The surface this antibody Fv covers is a patch of loops and helices on a glutaredoxin family protein from Cystobacterineae. A loop of small residues runs into a helix lined with acidic side chains, and nearby lie hydrophobic and basic groups.

Target sequence: MKVDIYSKPSCSLCDEAIDVVERVRARIPFELRIISILEDPAAMMAWRYDIPVVVMDGEPAFKHRVDEAAFEARLRRG

Starting design: VH: QVQLVQSGAEVKKPGASVKVSCKASGYTFTSHYMHWVRQAPGQGLEWMGYINTKRGRTKYNEKFKGKATMTSDTSASTAYMELSSLRSDDTAVYYCAREDDYISGYDYWGQGTTVTVSS VL: DIVMTQSPSTLSASVGDRVTITCKASQSVLLDLAWYQQKPGKAPKLLISDVDKLQSGVPSRFSGSGSGTEFTLTISSLQPDDFATYFCQQEFVEPYTFGQGTKLEIK

Predicted starting complex, target first:
Amino acid sequence: MKVDIYSKPSCSLCDEAIDVVERVRARIPFELRIISILEDPAAMMAWRYDIPVVVMDGEPAFKHRVDEAAFEARLRRG
Amino acid sequence: QVQLVQSGAEVKKPGASVKVSCKASGYTFTSHYMHWVRQAPGQGLEWMGYINTKRGRTKYNEKFKGKATMTSDTSASTAYMELSSLRSDDTAVYYCAREDDYISGYDYWGQGTTVTVSS
Amino acid sequence: DIVMTQSPSTLSASVGDRVTITCKASQSVLLDLAWYQQKPGKAPKLLISDVDKLQSGVPSRFSGSGSGTEFTLTISSLQPDDFATYFCQQEFVEPYTFGQGTKLEIK
């Protein structure tokens, strides 16, 4: 399972989502990338007002906030 | 209504320190980064850095590393900036300013704190 | 550091005039550009976020445009309340930087 989190610097909601994802990752290993939309013009145009966006195996799964139980359940399905 | 209220004006001698406070009300203090911006007399605006108010993590403009120390007290909904080893060219108005995750720029500012450093 | 250069530095105008202020970035800042108004003795006030997003409570006579390296703030019909200093700011690359300001004066 590959997990990408689209974020930016000085983003409070992004920090919260990363904490949730990393908390689950401590129990269930997966590949994680944190991607700044400032370095990705396509993501900036698509998701500036949706960040953080959590993408799981190439599919957008969460926007704005990450529910820990839902994220873990999605990992186990996959 | 969102409000940032800063501590009052300070007059200091070279070599002293000053700690400016910024008390927030009308929103959840820990849900927004706080920035500090200075404006020297007759000059433009300079970004000094930010603090994640919940976690206390900071980022400083390199120009102010070692000069400024930013902290927060979540129980008092208050951000602080301490300036050390004051010099006359530290004379300026210092603002706290709130960032929203979905707005470029700072949507709310404190009224400013004038720090004057003179012999 | 990204240098933000405003022009003009000072602008004299009359009530009712259309005014354009420009901000040029030394490198692309994509859409991470804000405009502020500052009156003497007061904190800056955010007018426009993300190049062209007018903030709540800001009169519709204010507008922003541009992308990349060149941006404009336009006031379509000046009012007495609009005489102030205007700043642009980028938050694309740290350190975040402001333009040097444009003072808009009554003629």

Every structure and binding effect here is computed, and none has been checked by experiment. Residues are numbered sequentially along each chain, without an antibody numbering scheme.

At the start, the first two VH binding loops, CDR-H1 and CDR-H2, face the target from Ser10 to Asp19. CDR-H3 reaches the target's Lys8 to Leu13 stretch and its loop around Tyr49, while VL meets target Leu38, Met45 and Tyr49. Each trial makes one substitution in the template, meaning the best design so far, and is compared with it.

Q: Is there any binding penalty from VH p.Glu99Lys?

A: None is predicted, and no bonus either. In CDR-H3, Glu99 forms a salt bridge with target Lys8 and a hydrogen bond to target Ser10. Lysine loses both and puts like charges together. However, VH His35 picks up the bond to Ser10, and the VH Asp101 backbone switches from target Arg48 to Lys8. These shifts may compensate, although VH Arg55 also loses its salt bridge to target Asp15. The template keeps glutamate.

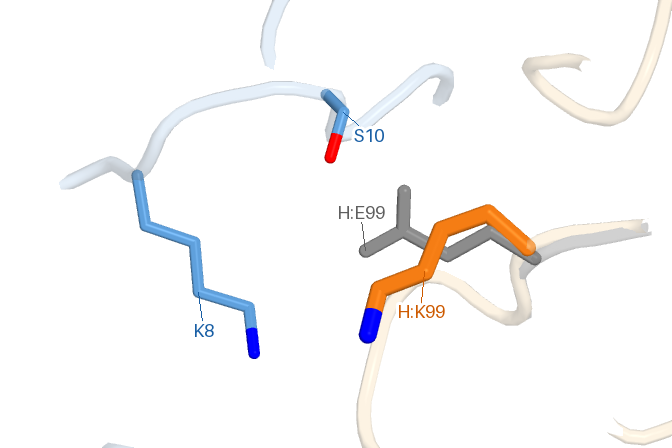
VH p.Glu99Lys is shown with the old side chain in gray, the new one in orange, and target Lys8 and Ser10 in blue. Dashes in these pictures mark polar contacts in a single prediction; only those that persist from model to model count as bonds in the text.

Q: Judge the VH p.Asp101Glu variant: does binding to the target drop?

A: Yes, predicted binding drops sharply. Asp101 in CDR-H3 rests against target Cys11 and Ser12 and hydrogen bonds to the backbone of Ser12 and Leu13, while its own backbone bonds to target Arg48. A short carboxylate suits the exposed amides at the start of a helix, and glutamate may overshoot them. The variant has no reliable modelled placement to confirm this, and it is set aside.

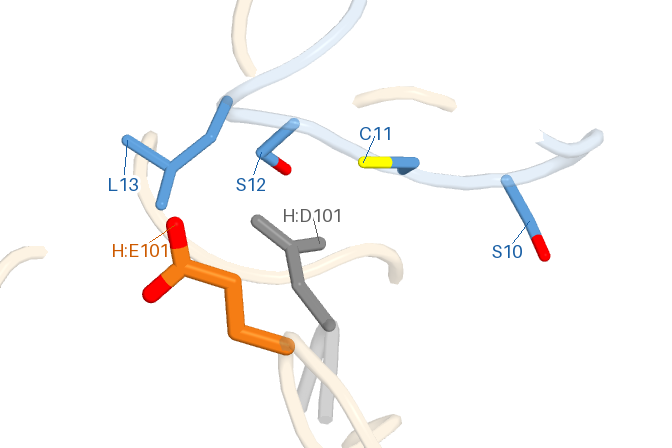
VH p.Asp101Glu is laid onto the template's pose beside target Ser10, Cys11, Ser12 and Leu13.

Q: Does binding survive VH p.Ile103Phe intact?

A: No, it is predicted to weaken greatly. Ile103 in CDR-H3 only grazes target Arg48, yet with phenylalanine the complex cannot be modelled with confidence. So light a contact does not explain the loss, though a rigid ring might disturb the loop's shape. Isoleucine stays.

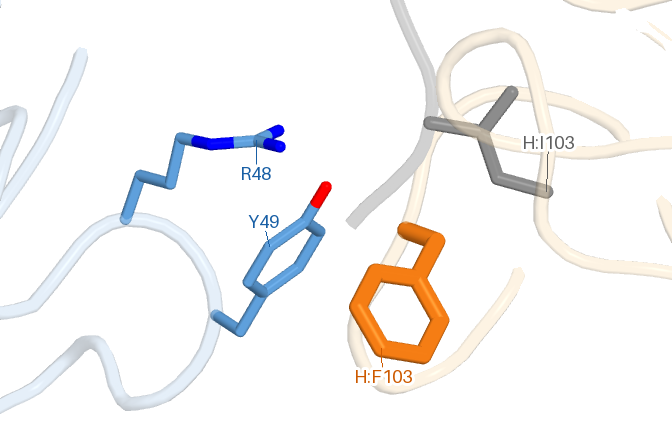
VH p.Ile103Phe appears with target Arg48 and Tyr49.

Q: Does binding rise after VH p.Tyr102Phe?

A: No, computed binding falls steeply. This CDR-H3 tyrosine lies against target Leu13, Tyr49 and Ile51, and hydrogen bonds to the target's Ile51 backbone and His64. Phenylalanine offers the same ring without the hydroxyl, and the variant's position on the target becomes uncertain. The hydroxyl probably anchors the ring among its hydrophobic neighbors, and the template retains it.

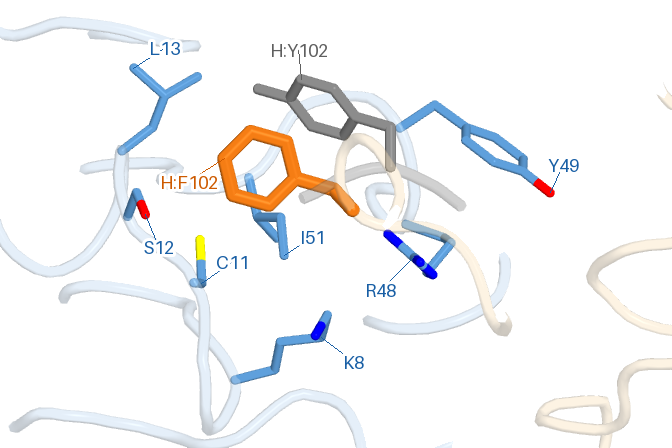
VH p.Tyr102Phe is overlaid on the template's pose among target residues including Leu13, Tyr49 and Ile51.

Q: Any binding penalty from VL p.Leu31Ile?

A: None; the prediction is a bonus. This CDR-L1 position nestles against target Met45 both before and after, and elsewhere VH Arg55 loses its salt bridge to target Asp15, so the contacts offer no clear reason for the gain. Isoleucine branches closer to the backbone and may steady the loop while remaining a good nonpolar partner for methionine. The substitution enters the template.

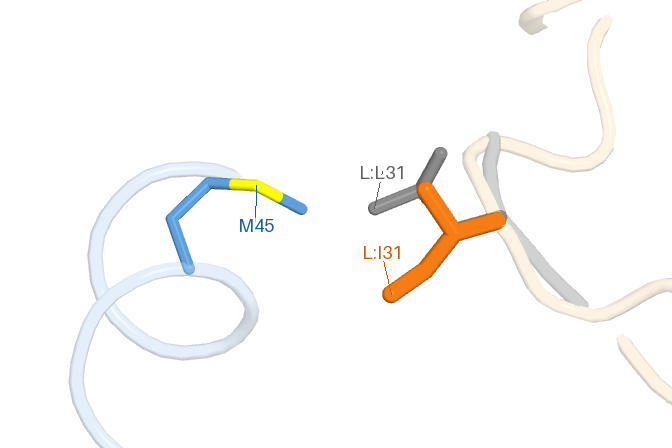
VL p.Leu31Ile is shown next to target Met45.

Q: Judge the VL p.Asp32Val variant: does binding drop?

A: No, predicted binding climbs by a wide margin. Asp32 in CDR-L1 brushes target Lys8 and Leu38, whereas valine brushes target Leu38 and Met44. VL Lys53 also comes to rest against target Tyr49. Since the direct contacts stay faint, a plausible benefit is that a carboxylate no longer has to shed water beside a hydrophobic patch. The template now carries both VL Ile31 and Val32.

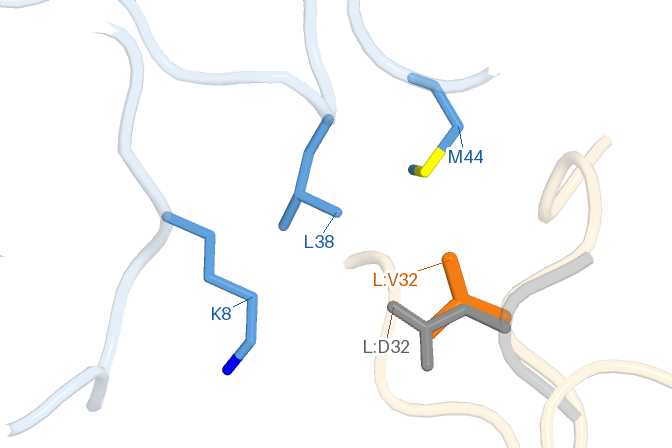
VL p.Asp32Val is drawn with target Lys8, Leu38 and Met44.

Q: Does binding survive VL p.Asp50Asn intact?

A: No, modelled binding weakens severely. In the template, this CDR-L2 aspartate makes a salt bridge with target Arg48 and a hydrogen bond to target Tyr49. Neutral asparagine merely leans on that tyrosine. VL Ile31 gains contact with Arg48, but the hydrogen bonds from VH Asp101 to Arg48 and from VH Tyr102 to the target Ile51 backbone disappear. The charge may help hold this target loop in place for CDR-H3, and aspartate stays.

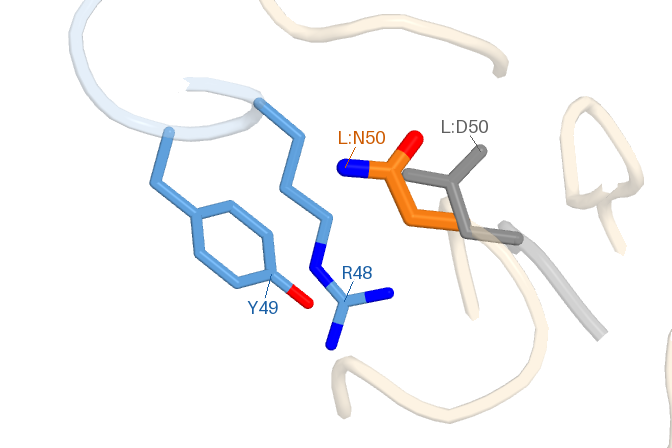
VL p.Asp50Asn is shown beside target Arg48 and Tyr49.

Q: Does binding rise after VH p.Tyr33Trp?

A: No, it is expected to fall a long way. Tyr33 in CDR-H1 fits against target Ser10, Cys11, Ser12 and Asp15, and hydrogen bonds to that aspartate. With tryptophan, no dependable bound arrangement emerges. The larger ring system lacks the hydroxyl and probably fits this closely covered stretch poorly. The template is unchanged.

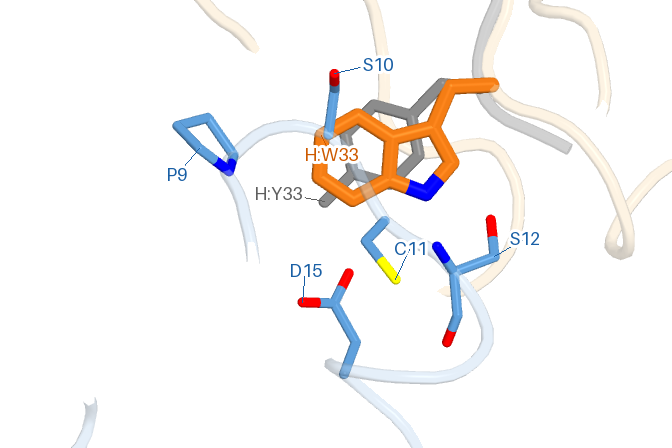
VH p.Tyr33Trp is placed on the template's pose with target Pro9 through Ser12 and Asp15.

Q: Is there a binding penalty from VH p.Arg57Lys?

A: None is computed, nor any bonus. Arg57 in CDR-H2 pairs with target Asp15 in the starting design, but hardly reaches it in the current template. Lysine makes no lasting target contact, so there seems to be little to lose. The template keeps arginine.

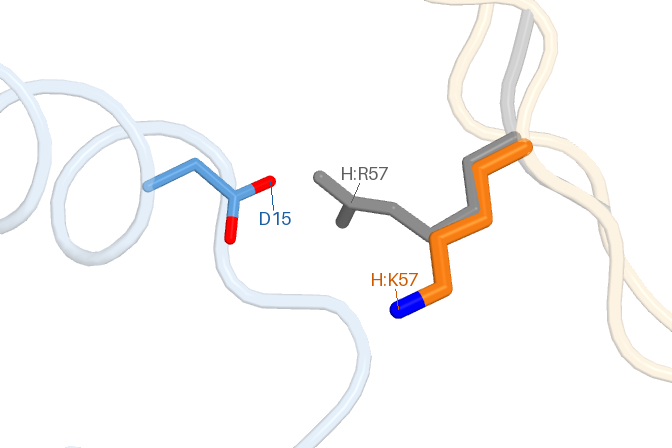
VH p.Arg57Lys appears with target Asp15.

Q: Judge VH p.Asn52Lys: does binding to the target drop?

A: Yes, the predicted drop is large. Asn52 in CDR-H2 hydrogen bonds to target Asp15, and the lysine variant cannot be placed on the target with any certainty. Although opposite charges attract, lysine may be too long here, and it adds positive charge to a loop already holding VH Lys54, Arg55 and Arg57. Asparagine remains.

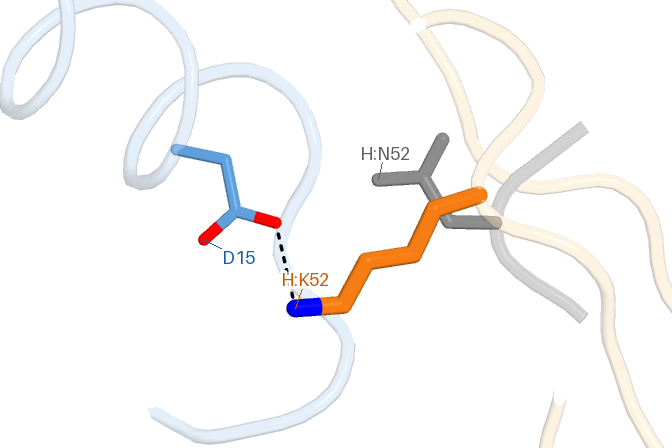
VH p.Asn52Lys is drawn alongside target Asp15.

Q: With the two VL substitutions now present, does binding survive VH p.Asp101Glu intact?

A: No, it again weakens greatly in the prediction. Aspartate now sits against target Leu13 as well as Cys11 and Ser12, with the same hydrogen bonds as before. Glutamate once more leaves the binding geometry unresolved, suggesting that gains in VL cannot make up for extra length here. It is not carried forward.

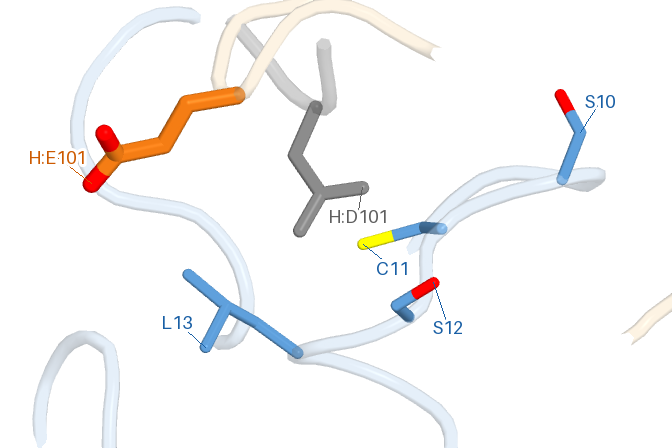
VH p.Asp101Glu is shown with target Ser10 through Leu13.

Q: Does binding rise after VH p.Asp101Trp?

A: No, modelled binding falls heavily. Tryptophan still touches target Cys11, Ser12 and Leu13 and keeps the backbone bond to target Arg48, but loses the hydrogen bonds to the Ser12 and Leu13 backbone. Elsewhere, VH Tyr33 parts from target Cys11, VH Arg55 from target Glu16, and VL Lys53 from target Tyr49. Bulk apparently cannot replace those hydrogen bonds, and the template stands.

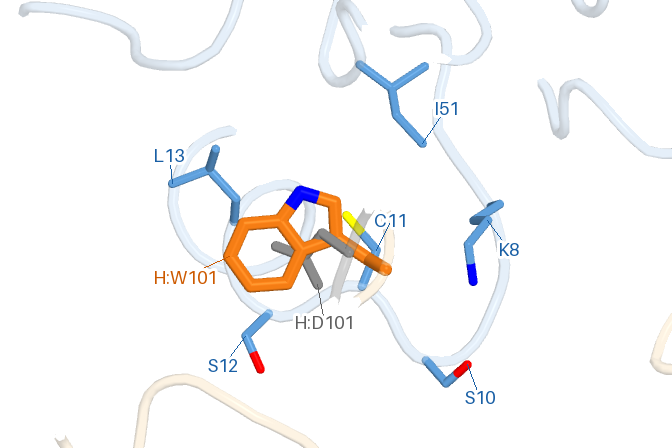
VH p.Asp101Trp appears with target Lys8, Ser10 through Leu13, and Ile51.

Q: Any binding penalty from VH p.Arg55Lys?

A: None to speak of is predicted, and no bonus. Arg55 in CDR-H2 lies along target Asp15 and forms salt bridges with target Glu16 and Asp19. Lysine keeps only the Asp19 bridge, and VH Lys54 also loses its bridge to Glu16. These pairs may each contribute little, as is common when water competes for charged groups. Arginine stays in the template.

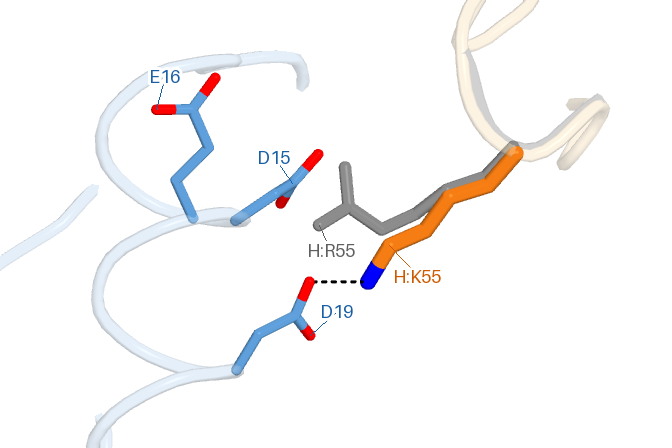
VH p.Arg55Lys is shown with target Asp15, Glu16 and Asp19.

Q: Judge the VH p.Ser104Pro variant: does binding drop?

A: Yes, computed binding drops steeply. Ser104 in CDR-H3 skims target Arg48, and proline presses more fully against it. However, the VH Asp101 backbone loses its bond to that arginine, and VL Lys53 loses contact with target Tyr49. Proline restricts the backbone and lacks an amide hydrogen, so it may distort the loop. Serine is retained.

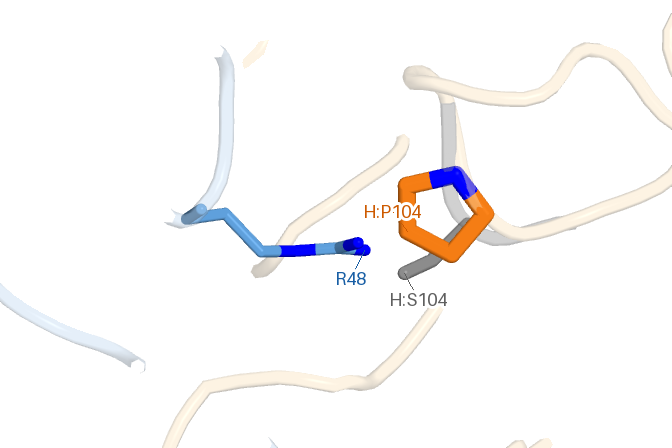
VH p.Ser104Pro is drawn next to target Arg48.

Q: Does binding survive VH p.Asp101Thr intact?

A: No, it is predicted to be far weaker. Where aspartate bonds to the backbone of target Ser12 and Leu13, threonine yields no trustworthy model of the complex. Taken with glutamate and tryptophan, this suggests that the site needs short reach and negative charge together. The template keeps aspartate.

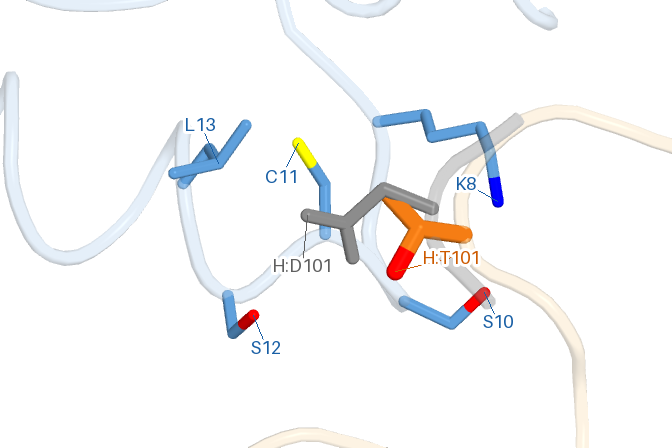
VH p.Asp101Thr is shown with target Lys8 and Ser10 through Leu13.

Q: Does binding rise after VH p.Tyr50Arg?

A: No, predicted binding falls. Tyr50 in CDR-H2 rests against target Ser10. Arginine hydrogen bonds to that serine instead, and VH Ser104 gains a bond to target Arg48. The new bonds may not repay the cost of swapping a firm aromatic surface for a flexible, charged chain. Tyrosine stays.

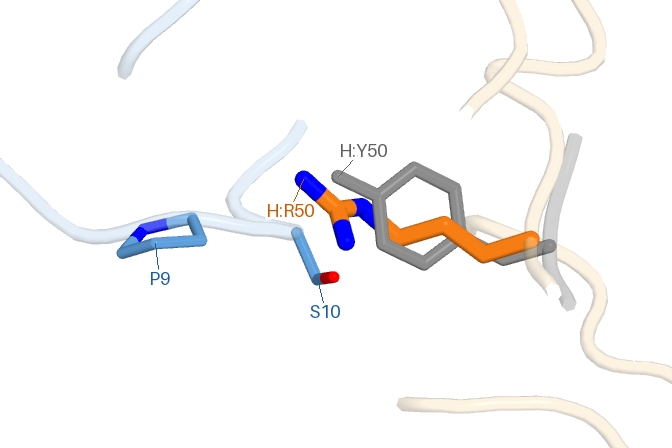
VH p.Tyr50Arg appears beside target Pro9 and Ser10.

Q: Is there any binding penalty from VH p.Arg57His?

A: None is expected, and no bonus either. Arginine's glancing contact with target Asp15 gives way to a histidine with no steady partner on the target. As with lysine, the result suggests a peripheral position, and the template does not change.

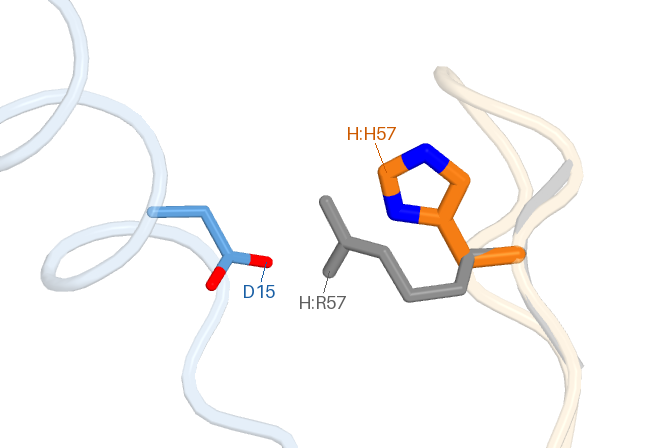
VH p.Arg57His is shown with target Asp15.

The best design overall carries VL p.Leu31Ile and VL p.Asp32Val, with VH unchanged. It is predicted to bind far better than the starting design, and its interface is modelled with confidence.

Final design: VH: QVQLVQSGAEVKKPGASVKVSCKASGYTFTSHYMHWVRQAPGQGLEWMGYINTKRGRTKYNEKFKGKATMTSDTSASTAYMELSSLRSDDTAVYYCAREDDYISGYDYWGQGTTVTVSS VL: DIVMTQSPSTLSASVGDRVTITCKASQSVLIVLAWYQQKPGKAPKLLISDVDKLQSGVPSRFSGSGSGTEFTLTISSLQPDDFATYFCQQEFVEPYTFGQGTKLEIK

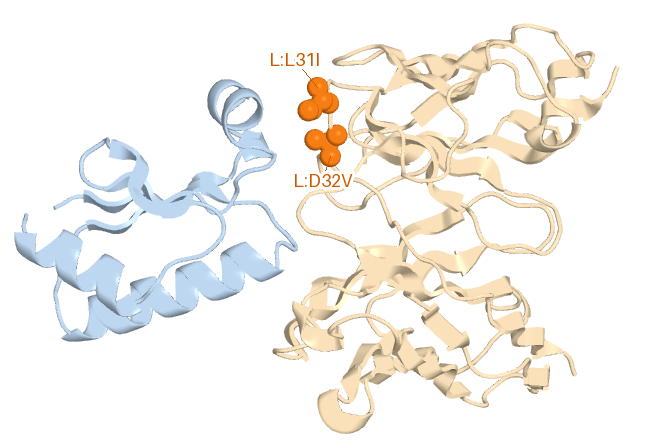
The final complex shows the target in pale blue and the binder in pale orange, with the side chains from VL p.Leu31Ile and p.Asp32Val as orange spheres.

What, then, does this target want from a binder? The predictions favor precise polar contacts at the core: aspartate at VH 101 for the backbone of target Ser12 and Leu13, tyrosine at VH 102 for target Ile51 and His64, and a negative charge at VL 50 for target Arg48 and Tyr49. Around target Ser10 and Asp15, they favor tyrosines at VH 33 and 50 and a compact asparagine at VH 52. Near target Leu38, Met44 and Met45, they prefer branched, nonpolar side chains, with isoleucine at VL 31, which settles against Met44 in the final model, and valine at VL 32.

The substitutions tried at VH 55, 57 and 99 make little predicted difference, even where salt bridges vanish. What the predictions argue against is lengthening or neutralizing VH Asp101, removing the VH Tyr102 hydroxyl or the VL Asp50 charge, enlarging VH Tyr33 or Ile103, placing long basic side chains at VH 50 or 52, and putting proline at VH 104.